Designing a minibinder against a bacterial threonine transporter

The surface covered by the binder was a largely helical face of a bacterial threonine transporter, or possibly of one domain of it. Aromatic and aliphatic side chains ran along this face, bordered by charged residues and short loops.

Target sequence: MTATLHVEPFNSPLETGLRSLAILEAAFPYRYDLQRLVELDYLVVHSADVGGPESLHAALPLRAGELLVRRQLIENGLMMMMSKGLIERRVAPAGIEYVASETASPYLSSLTAPYTLRLRERAQWLVSNFHGFSTEEIRALIQRFFQRWSSEFETVKAIG

The starting design was a helical minibinder of 68 residues that laid its first two helices against this surface.

Starting sequence: DKAERLLRIMLNFFRRKRRELKEERGGSLSPRQRDAFFRIFRRTLEEFVEEFLPDADVDELLERFDEQ

Folding the sequences together gives this model.
Amino acid sequence: MTATLHVEPFNSPLETGLRSLAILEAAFPYRYDLQRLVELDYLVVHSADVGGPESLHAALPLRAGELLVRRQLIENGLMMMMSKGLIERRVAPAGIEYVASETASPYLSSLTAPYTLRLRERAQWLVSNFHGFSTEEIRALIQRFFQRWSSEFETVKAIG
Amino acid sequence: DKAERLLRIMLNFFRRKRRELKEERGGSLSPRQRDAFFRIFRRTLEEFVEEFLPDADVDELLERFDEQ
């Protein structure tokens, strides 16, 4: 029984955009490129899987094409947040980067749902713990440890 | 500092995975599951140390993991 991430309500442009917005708010005034936001998007809702606070989303097995689809979903969310003036795109020598606008915090503060409050807390935890890591280092963590470990732990479960 | 933060993250990830496996079995791992778990964990730790903490002692890190 497999549910695809494409049909879950957590992946609408508004929801992915809010996650990126929370991450960028926590990182302000630092800027992140798309690849870094893709890596952090997974971690912000699966923080318990990396020793952090309780995860906001249930763990789902990763599939081969899932990261490419996630990149597109996050890009769509960023476009929505930019259209609202909440995220700004910057052109830098190394490429395109994103940063929270000064309106991001007032906007997020107006959202008082428990999920949104916890999302901002998770984003703050995530940024404080991964500050100073390169995007490549975070990517290595996700690809080499989480993807590989999930597959390998299925074999351990089968032994039982 | 940075490598230590990443190490802590990895150790907590494996601790959580061990707890999840135990919960699926009603509280404990079979000896074969435990051996398989530690084989995977040791291999992963060796790769991590090679990339991020080349001066670290894998056996000491395994002991730190078991302290919990």
């Amino acid at each position: 029984m497999t549910a695809t991430l494409h049909v879950e309500p957590f992946n609408s442009p508004l929801e992915t955009g809010l996650r990126s917005l929370a991450i960028l708010e926590a990182a302000f005034p630092y800027r992140y490129d798309l690849q870094r936001l893709v890596e952090l998007d997974y971690l912000v809702v699966h923080s318990a899987d990396v020793g952090g606070p309780e995860s906001l989303h249930a763990a789902l097995p990763l599939r081969a094409g899932e990261l490419l689809v996630r990149r597109q979903l996050i890009e769509n969310g960023l476009m929505m947040m930019m259209s609202k003036g909440l995220i700004e795109r910057r052109v830098a020598p190394a490429g395109i980067e994103y940063v929270a606008s000064e309106t991001a915090s007032p906007y997020l503060s107006s959202l008082t749902a428990p999920y949104t409050l916890r999302l901002r807390e998770r984003a703050q935890w995530l940024v404080s713990n991964f500050h100073g890591f390169s995007t490549e280092e975070i990517r290595a963590l996700i690809q080499r440890f989480f993807q590989r470990w999930s597959s390998e732990f299925e074999t351990v479960k089968a032994i039982g | 500092d940075k490598a230590e933060r990443l190490l802590r993250i990895m150790l907590n990830f494996f601790r959580r995975k061990r707890r999840e496996l135990k919960e699926e079995r009603g509280g404990s791992l079979s000896p074969r599951q435990r051996d398989a778990f530690f084989r995977i964990f040791r291999r992963t730790l060796e790769e991590f140390v090679e990339e991020f903490l080349p001066d670290a002692d894998v056996d000491e890190l395994l002991e730190r993991f078991d302290e919990q």

Every structure and every effect on binding described here was predicted by computer, not measured. Each trial altered the incumbent, meaning the best design up to that point, and was compared with it. Changed residues always belong to the binder.

1. The change L6→R replaced a leucine in the first helix that rested against the target's F133 and L141. The variant ranked about level with the incumbent and was not kept. Arginine still touched F133, gave up L141 and formed a salt bridge with the target's E137. The new charge pair may have roughly paid for the lost hydrophobic contact.

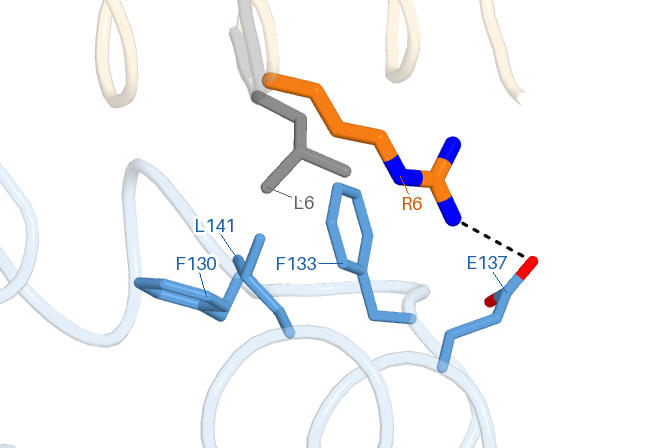
L6→R, with the old side chain in gray, the new one in orange, and target residues F130, F133, E137 and L141 in blue. Each close-up shows one of several predicted models, with close polar atoms joined by dashes; a bond that most other predictions lack is treated as absent in the text.

2. Next came R5→N, F13→Y, K17→T and E47→R. On the target, R5 had hydrogen-bonded to the backbone of S128, N129 and H131, while F13 lay against D49, F146 and W149. K17 had touched the target's F153, and E47 had paired with its R148. Predicted affinity was lower, and the incumbent stayed. The variant could not be placed reliably, so its contacts were unknown. Asparagine may have been too short to replace the arginine's hydrogen bonds, and a positive charge facing R148 could have added repulsion.

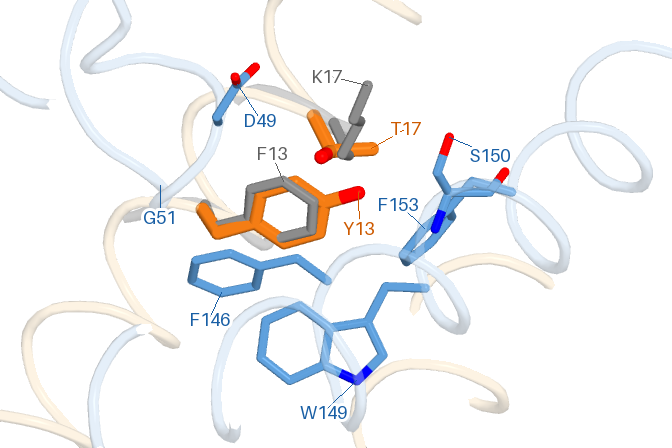
F13→Y and K17→T, with target residues including D49, F146, W149 and F153.

3. This trial combined M10→F, N12→R, R16→S and L21→A along the first helix. The first three residues had touched the target's W149, G51 and A48 respectively, and L21 had met its V156 and K157. The ranking hardly moved, so nothing was carried forward. The new F10 and R12 kept their predecessors' partners, but S16 lost steady contact and A21 only grazed the target. Elsewhere, binder K17 reached target S150, and binder T44 lost a hydrogen bond to W149. Either these positions were tolerant, or gains and losses cancelled.

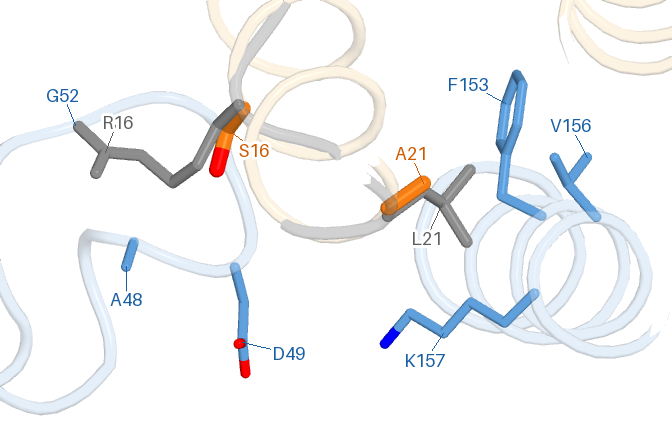
L21→A and R16→S, with target residues including A48, G52, V156 and K157.

4. K2→W, I9→W, F13→K and E51→L were made together. K2 and E51 had formed salt bridges with the target's E137 and R144 respectively. I9 had nestled against the target's V50 and F130, and F13 against its D49, F146 and W149. The design ranked far worse and was dropped. No dependable model of the complex emerged. Plausibly, tryptophan crowded position 9, lysine brought a charge into a hydrophobic patch, and the salt bridges were missed, but these effects could not be separated.

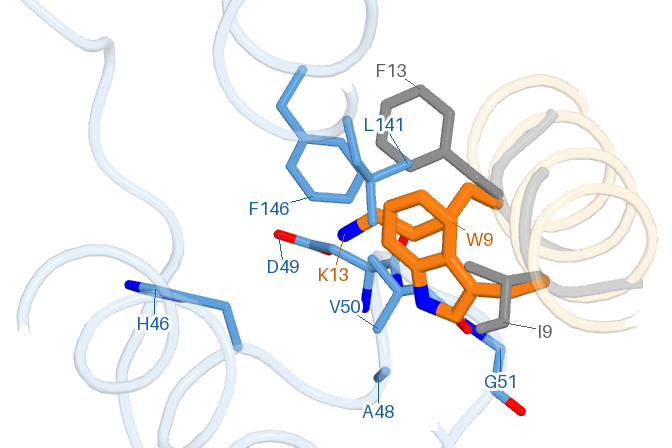
I9→W and F13→K, overlaid on the incumbent's pose, with target residues including D49, V50, L141 and F146.

5. T44→G removed a side chain from the second helix, where threonine had both pressed against and hydrogen-bonded to the target's W149. Predicted affinity was far higher, and this design became the incumbent. Glycine itself scarcely met W149, but binder F48 now settled against that ring, binder A36 reached target V156, and binder E51 reached target F145. Glycine usually destabilizes a helix, and here it also sacrificed a hydrogen bond. The likely compensation was room: without threonine against the bulky tryptophan, the rest of the helix could sit more snugly.

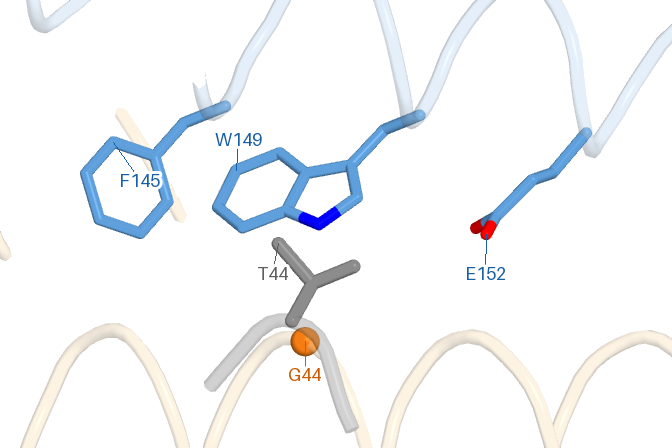
T44→G, with target residues F145, W149 and E152.

6. The changes were L6→E, R16→S, R32→E and E63→R. L6 had lain on the target's F133 and L141, R16 had met its A48 and G52 backbone, and R32 had touched its I159. E63, in the third helix, had no lasting contact. This combination ranked far worse and was set aside. E6 kept the leucine's partners and even paired with target R144, S16 hydrogen-bonded to the A48 backbone, and E32 only brushed I159. Binder I9 lost target F146, and binder M10 lost target W149. That lost packing, with the cost of holding a carboxylate against hydrophobic residues, may have outweighed the new polar bonds.

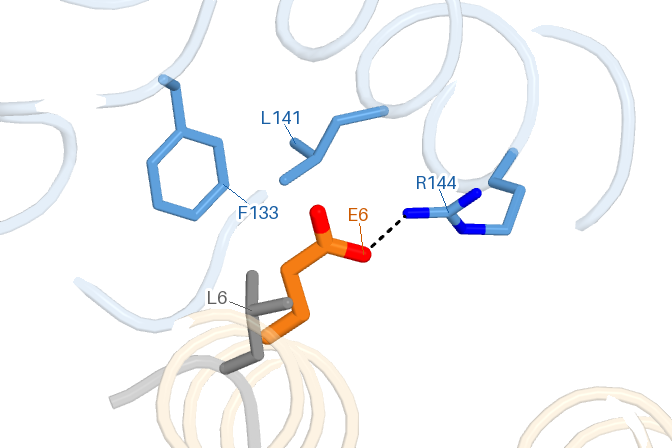
L6→E, with target residues F133, L141 and R144.

7. Here R8→N and N12→E accompanied F14→D and E51→A. R8 had hydrogen-bonded to target N129, N12 had touched target G51, and F14 had leaned on target W149 and F153. E51 had paired with the target's R144 and touched its F145. Predicted affinity was much lower, leaving the incumbent in place. N8 and D14 made no steady contact, while E12 and A51 retained only faint ones. Trading an aromatic ring for a short acid and deleting a salt bridge were both likely costs, though neither was tested alone.

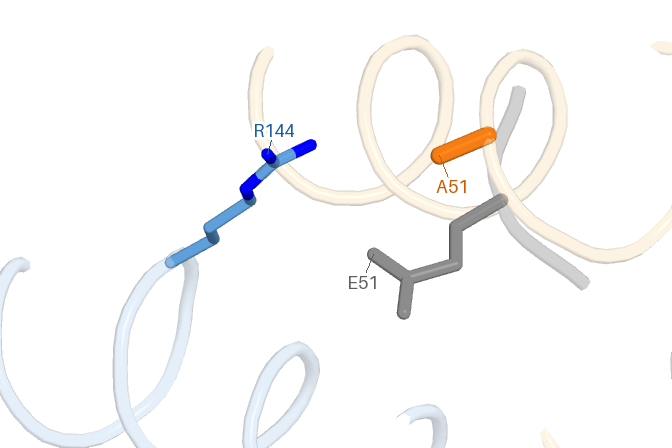
E51→A beside target R144, with the old binder overlaid on the new pose.

8. I9→L, I40→V, F48→I and L53→M each exchanged one hydrophobic side chain for another. In the incumbent, I9 touched the target's G51, N129, F130 and F146, I40 its E152 and F153, and F48 its W149. L53 sat in a loop without a regular partner. The variant ranked better and became the incumbent, carrying all four changes. L9 now lay against the target's W125, N129 and F130, I48 spanned its F145 and W149, and V40 kept only E152. Binder L6 shifted from target F133 to F146, and binder N12 gained a hydrogen bond to the G51 backbone. Better matching of shapes seemed the likely reason, but no single change could claim it.

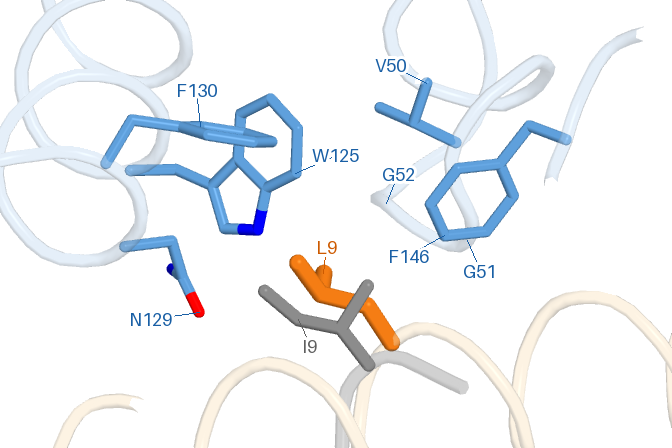
I9→L, with target residues including G51, W125, N129, F130 and F146.

9. This trial brought L21→Q, F37→H, R43→Y and I48→P. L21 had covered the target's V156 and K157, F37 its F153, and I48 its F145 and W149, while R43 had formed a salt bridge with its E152. The result ranked far worse and was discarded, with no trustworthy placement on the target. Proline lacks the backbone amide hydrogen that a helix needs, so distortion of the second helix was a reasonable suspect, alongside the loss of a charge pair and of hydrophobic surface.

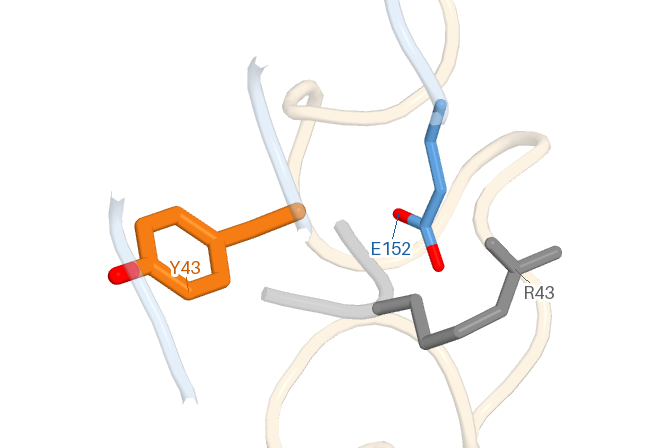
R43→Y, overlaid on the incumbent's pose, with target E152.

10. R25→N altered a residue late in the first helix that had no stable contact with the target. Predicted affinity was essentially unchanged, and the incumbent remained. Asparagine found no partner either. Binder R43 lost its salt bridge to target E152, and binder Q33 its hydrogen bond to the backbone of target V156, which suggested that neither link was decisive.

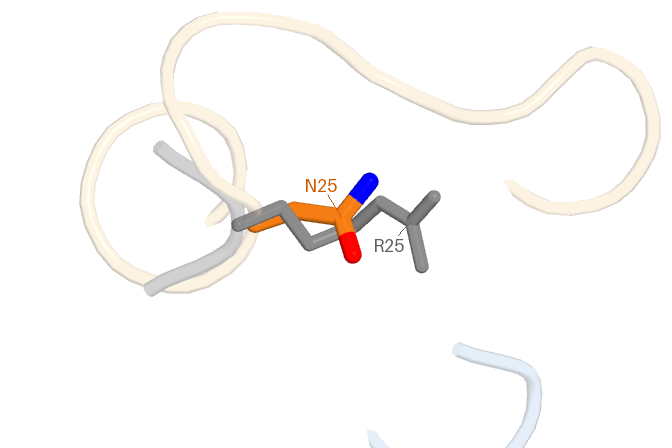
R25→N, with no target residue near enough to be drawn.

11. M10→N, Q33→Y, E47→M and F52→N came as a group. M10 had touched target W149, and Q33 had hydrogen-bonded to the backbone of target V156 and I159. E47 had paired with target R148, and F52 had rested on target L141 and F145. With far lower predicted affinity, the variant was rejected. N10 moved to target F146, Y33 held only I159, M47 met W149 in place of the salt bridge, and N52 lost contact. Binder I48 also came away from W149. Small polar asparagines were probably poor substitutes on this hydrophobic stretch.

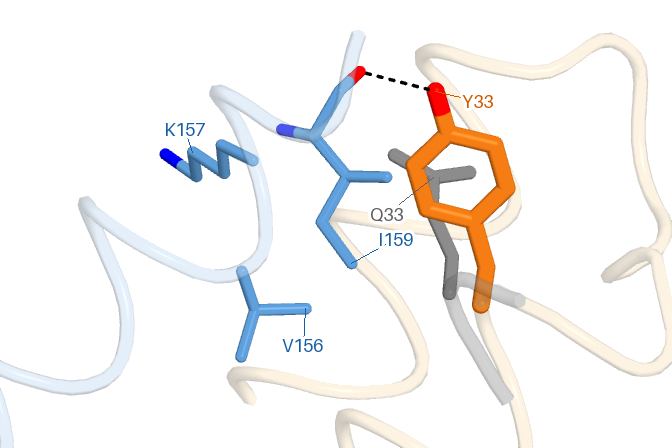
Q33→Y, with target residues V156, K157 and I159.

12. The next set was R5→K, L21→Q, E47→H and I48→V. R5 had bonded to the target backbone at S128, N129 and H131. L21 had met target V156 and K157, E47 target R148, and I48 target F145 and W149. It ranked far worse, and none of it was retained. K5 kept its backbone bond only to S128, Q21 skimmed the surface, and H47 touched F145 without a salt bridge. V48 kept the same partners. Lysine preserves charge but cannot spread hydrogen bonds as arginine's broad guanidinium group does, which may explain part of the decline.

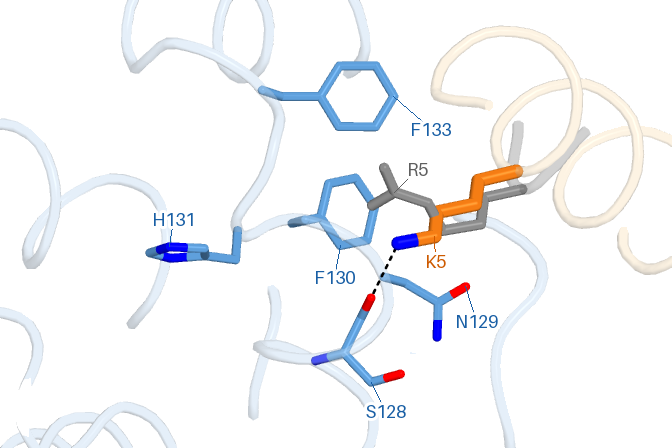
R5→K, with target residues S128, N129, F130, H131 and F133.

13. L6→Q and R16→S were joined by L9→I and I48→F, both returns to starting residues. L6 had touched the target's L141 and F146, and R16 its A48 and G52. L9 had met its W125, N129 and F130, and I48 its F145 and W149. Predicted affinity came out far lower, so the incumbent held. Q6 lay on target F133 and L141, I9 exchanged W125 for F146, S16 lost contact, and F48 merely grazed F145. Binder N12 also let go of target G51. Since R16→S had been tolerated in trial 3, the altered hydrophobic packing seemed the likelier cause.

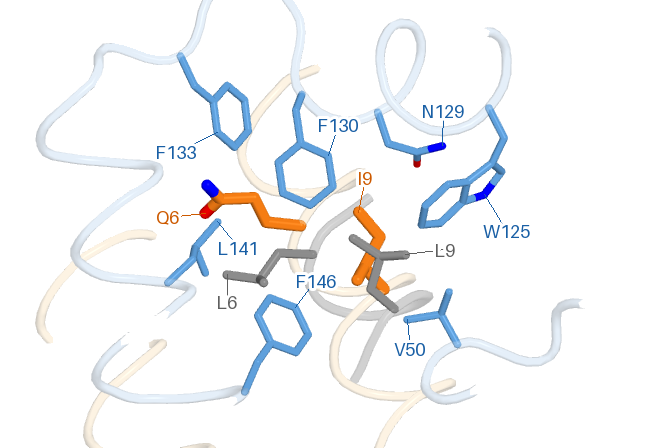
L9→I and L6→Q, with target residues including W125, F130, F133, L141 and F146.

14. E4→R reversed the charge of a residue early in the first helix that did not steadily touch the target. The two designs ranked about the same, and the change was not adopted. Arginine also stayed clear of the interface, which probably explained why its charge mattered little.

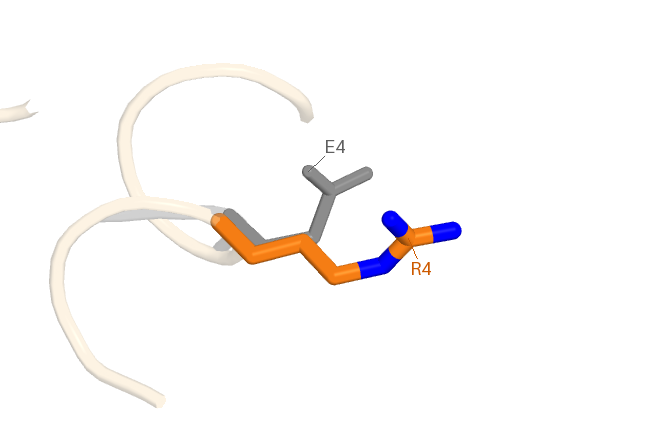
E4→R, with no target residue within drawing distance.

15. R18→V replaced another first-helix residue without a consistent target partner. This one ranked worse, and arginine stayed. Valine made only a glancing contact with target F153, so the contacts did not explain the result. Its branching next to the backbone suits helices poorly, which offered one possible reason.

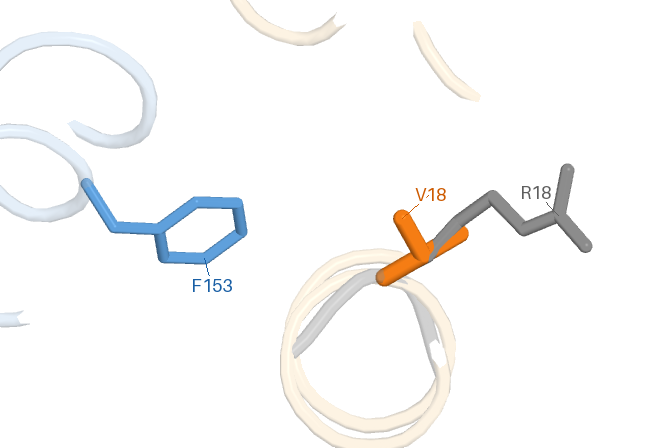
R18→V, with target residue F153.

16. L9→I and I48→F appeared again, now with G44→S and L62→E. L9 had contacted target W125, N129 and F130, and I48 target F145 and W149. G44 had hardly reached W149, and L62, in the third helix, had no steady partner. Predicted affinity was far lower, and the incumbent was kept. I9 again swapped W125 for target F146. S44 pressed on W149 and hydrogen-bonded to it, as threonine once had, while F48 lost contact. Even a small side chain at position 44 may have held the helix away, although the accompanying changes left that uncertain.

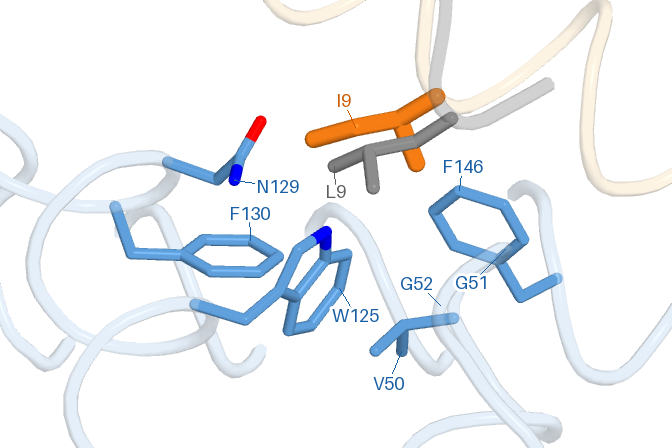
L9→I, with target residues including V50, W125, N129, F130 and F146.

17. M10→T, R18→L, I48→L and E63→R were tried together. M10 had touched target W149, and I48 target F145 and W149, while R18 and E63 had no regular contacts. There was no appreciable difference in rank, and the incumbent stood. T10 and L48 preserved those contacts, L18 and R63 stayed off the target, and binder L6 regained target F133. Leucine apparently could stand in for isoleucine at position 48. It also suits helices better than valine, perhaps explaining why losing R18 was tolerated here.

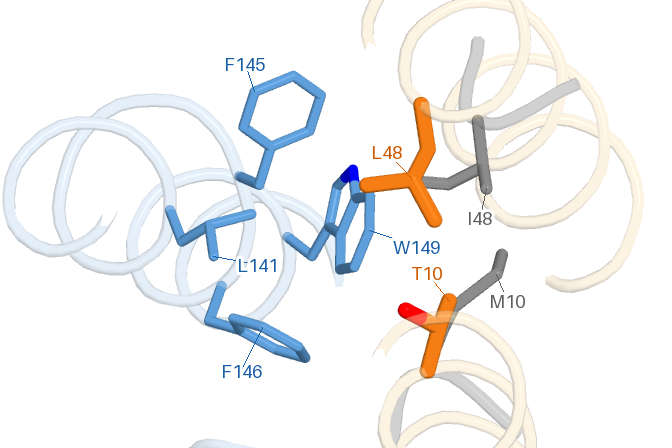
I48→L and M10→T, with target residues L141, F145, F146 and W149.

18. K2→L, R5→T, L9→Y and K17→L all fell in the first helix. K2 had bonded to the target's G132 backbone, touched its F133 and paired with its E137. R5 had held the target backbone at S128, N129 and H131, L9 had met target W125, N129 and F130, and K17 target F153. The variant ranked far worse and was not taken forward. Its position on the target was too uncertain to assign contacts. Removing the long basic side chains probably cost polar anchoring, and tyrosine may have been too large for position 9.

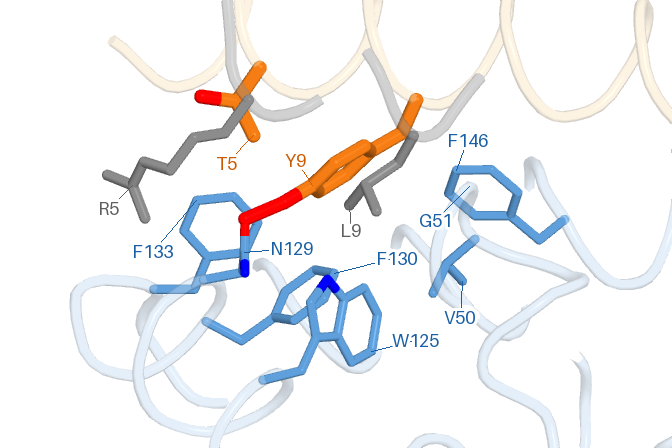
L9→Y and R5→T, with target residues including W125, N129, F130 and F146.

The best design overall was the one from trial 8, which carried T44→G together with I9→L, I40→V, F48→I and L53→M. It ranked far better than the start, and its interface was predicted with confidence.

Final sequence: DKAERLLRLMLNFFRRKRRELKEERGGSLSPRQRDAFFRVFRRGLEEIVEEFMPDADVDELLERFDEQ

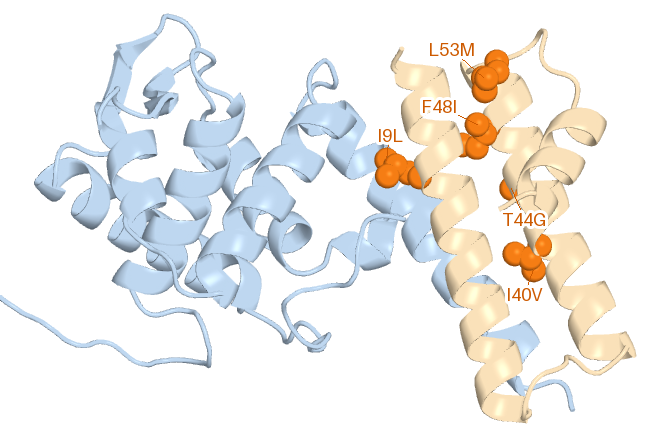
The whole final complex, with the target in pale blue, the binder in pale orange, and side chains that differ from the start as orange spheres.

The predictions favored a binder that fitted closely over the target's aromatic residues. The clearest preference, and the only gain traced to a single change, was for glycine at binder position 44, leaving room for target W149. Leucine at position 9 suited the target's W125 and F130, and isoleucine or leucine at 48 suited its F145 and W149, though that evidence came from combined changes. Binder L6, F13, F14, F37 and F52 supplied much of the remaining hydrophobic contact.

Around this core, the favored design used binder R5 to hold the target backbone near N129, and binder K2, E47 and E51 to pair with target E137, R148 and R144 respectively. Binder positions 4 and 25 tolerated the changes tried, 6 accepted arginine, and 10 accepted phenylalanine or threonine within larger sets. The predictions disfavored valine at 18. They also disfavored combinations that put bulky aromatics at 9, proline at 48, or charged or polar residues in place of the interface phenylalanines, as well as those that stripped away the charged anchors at 2, 5, 47 and 51.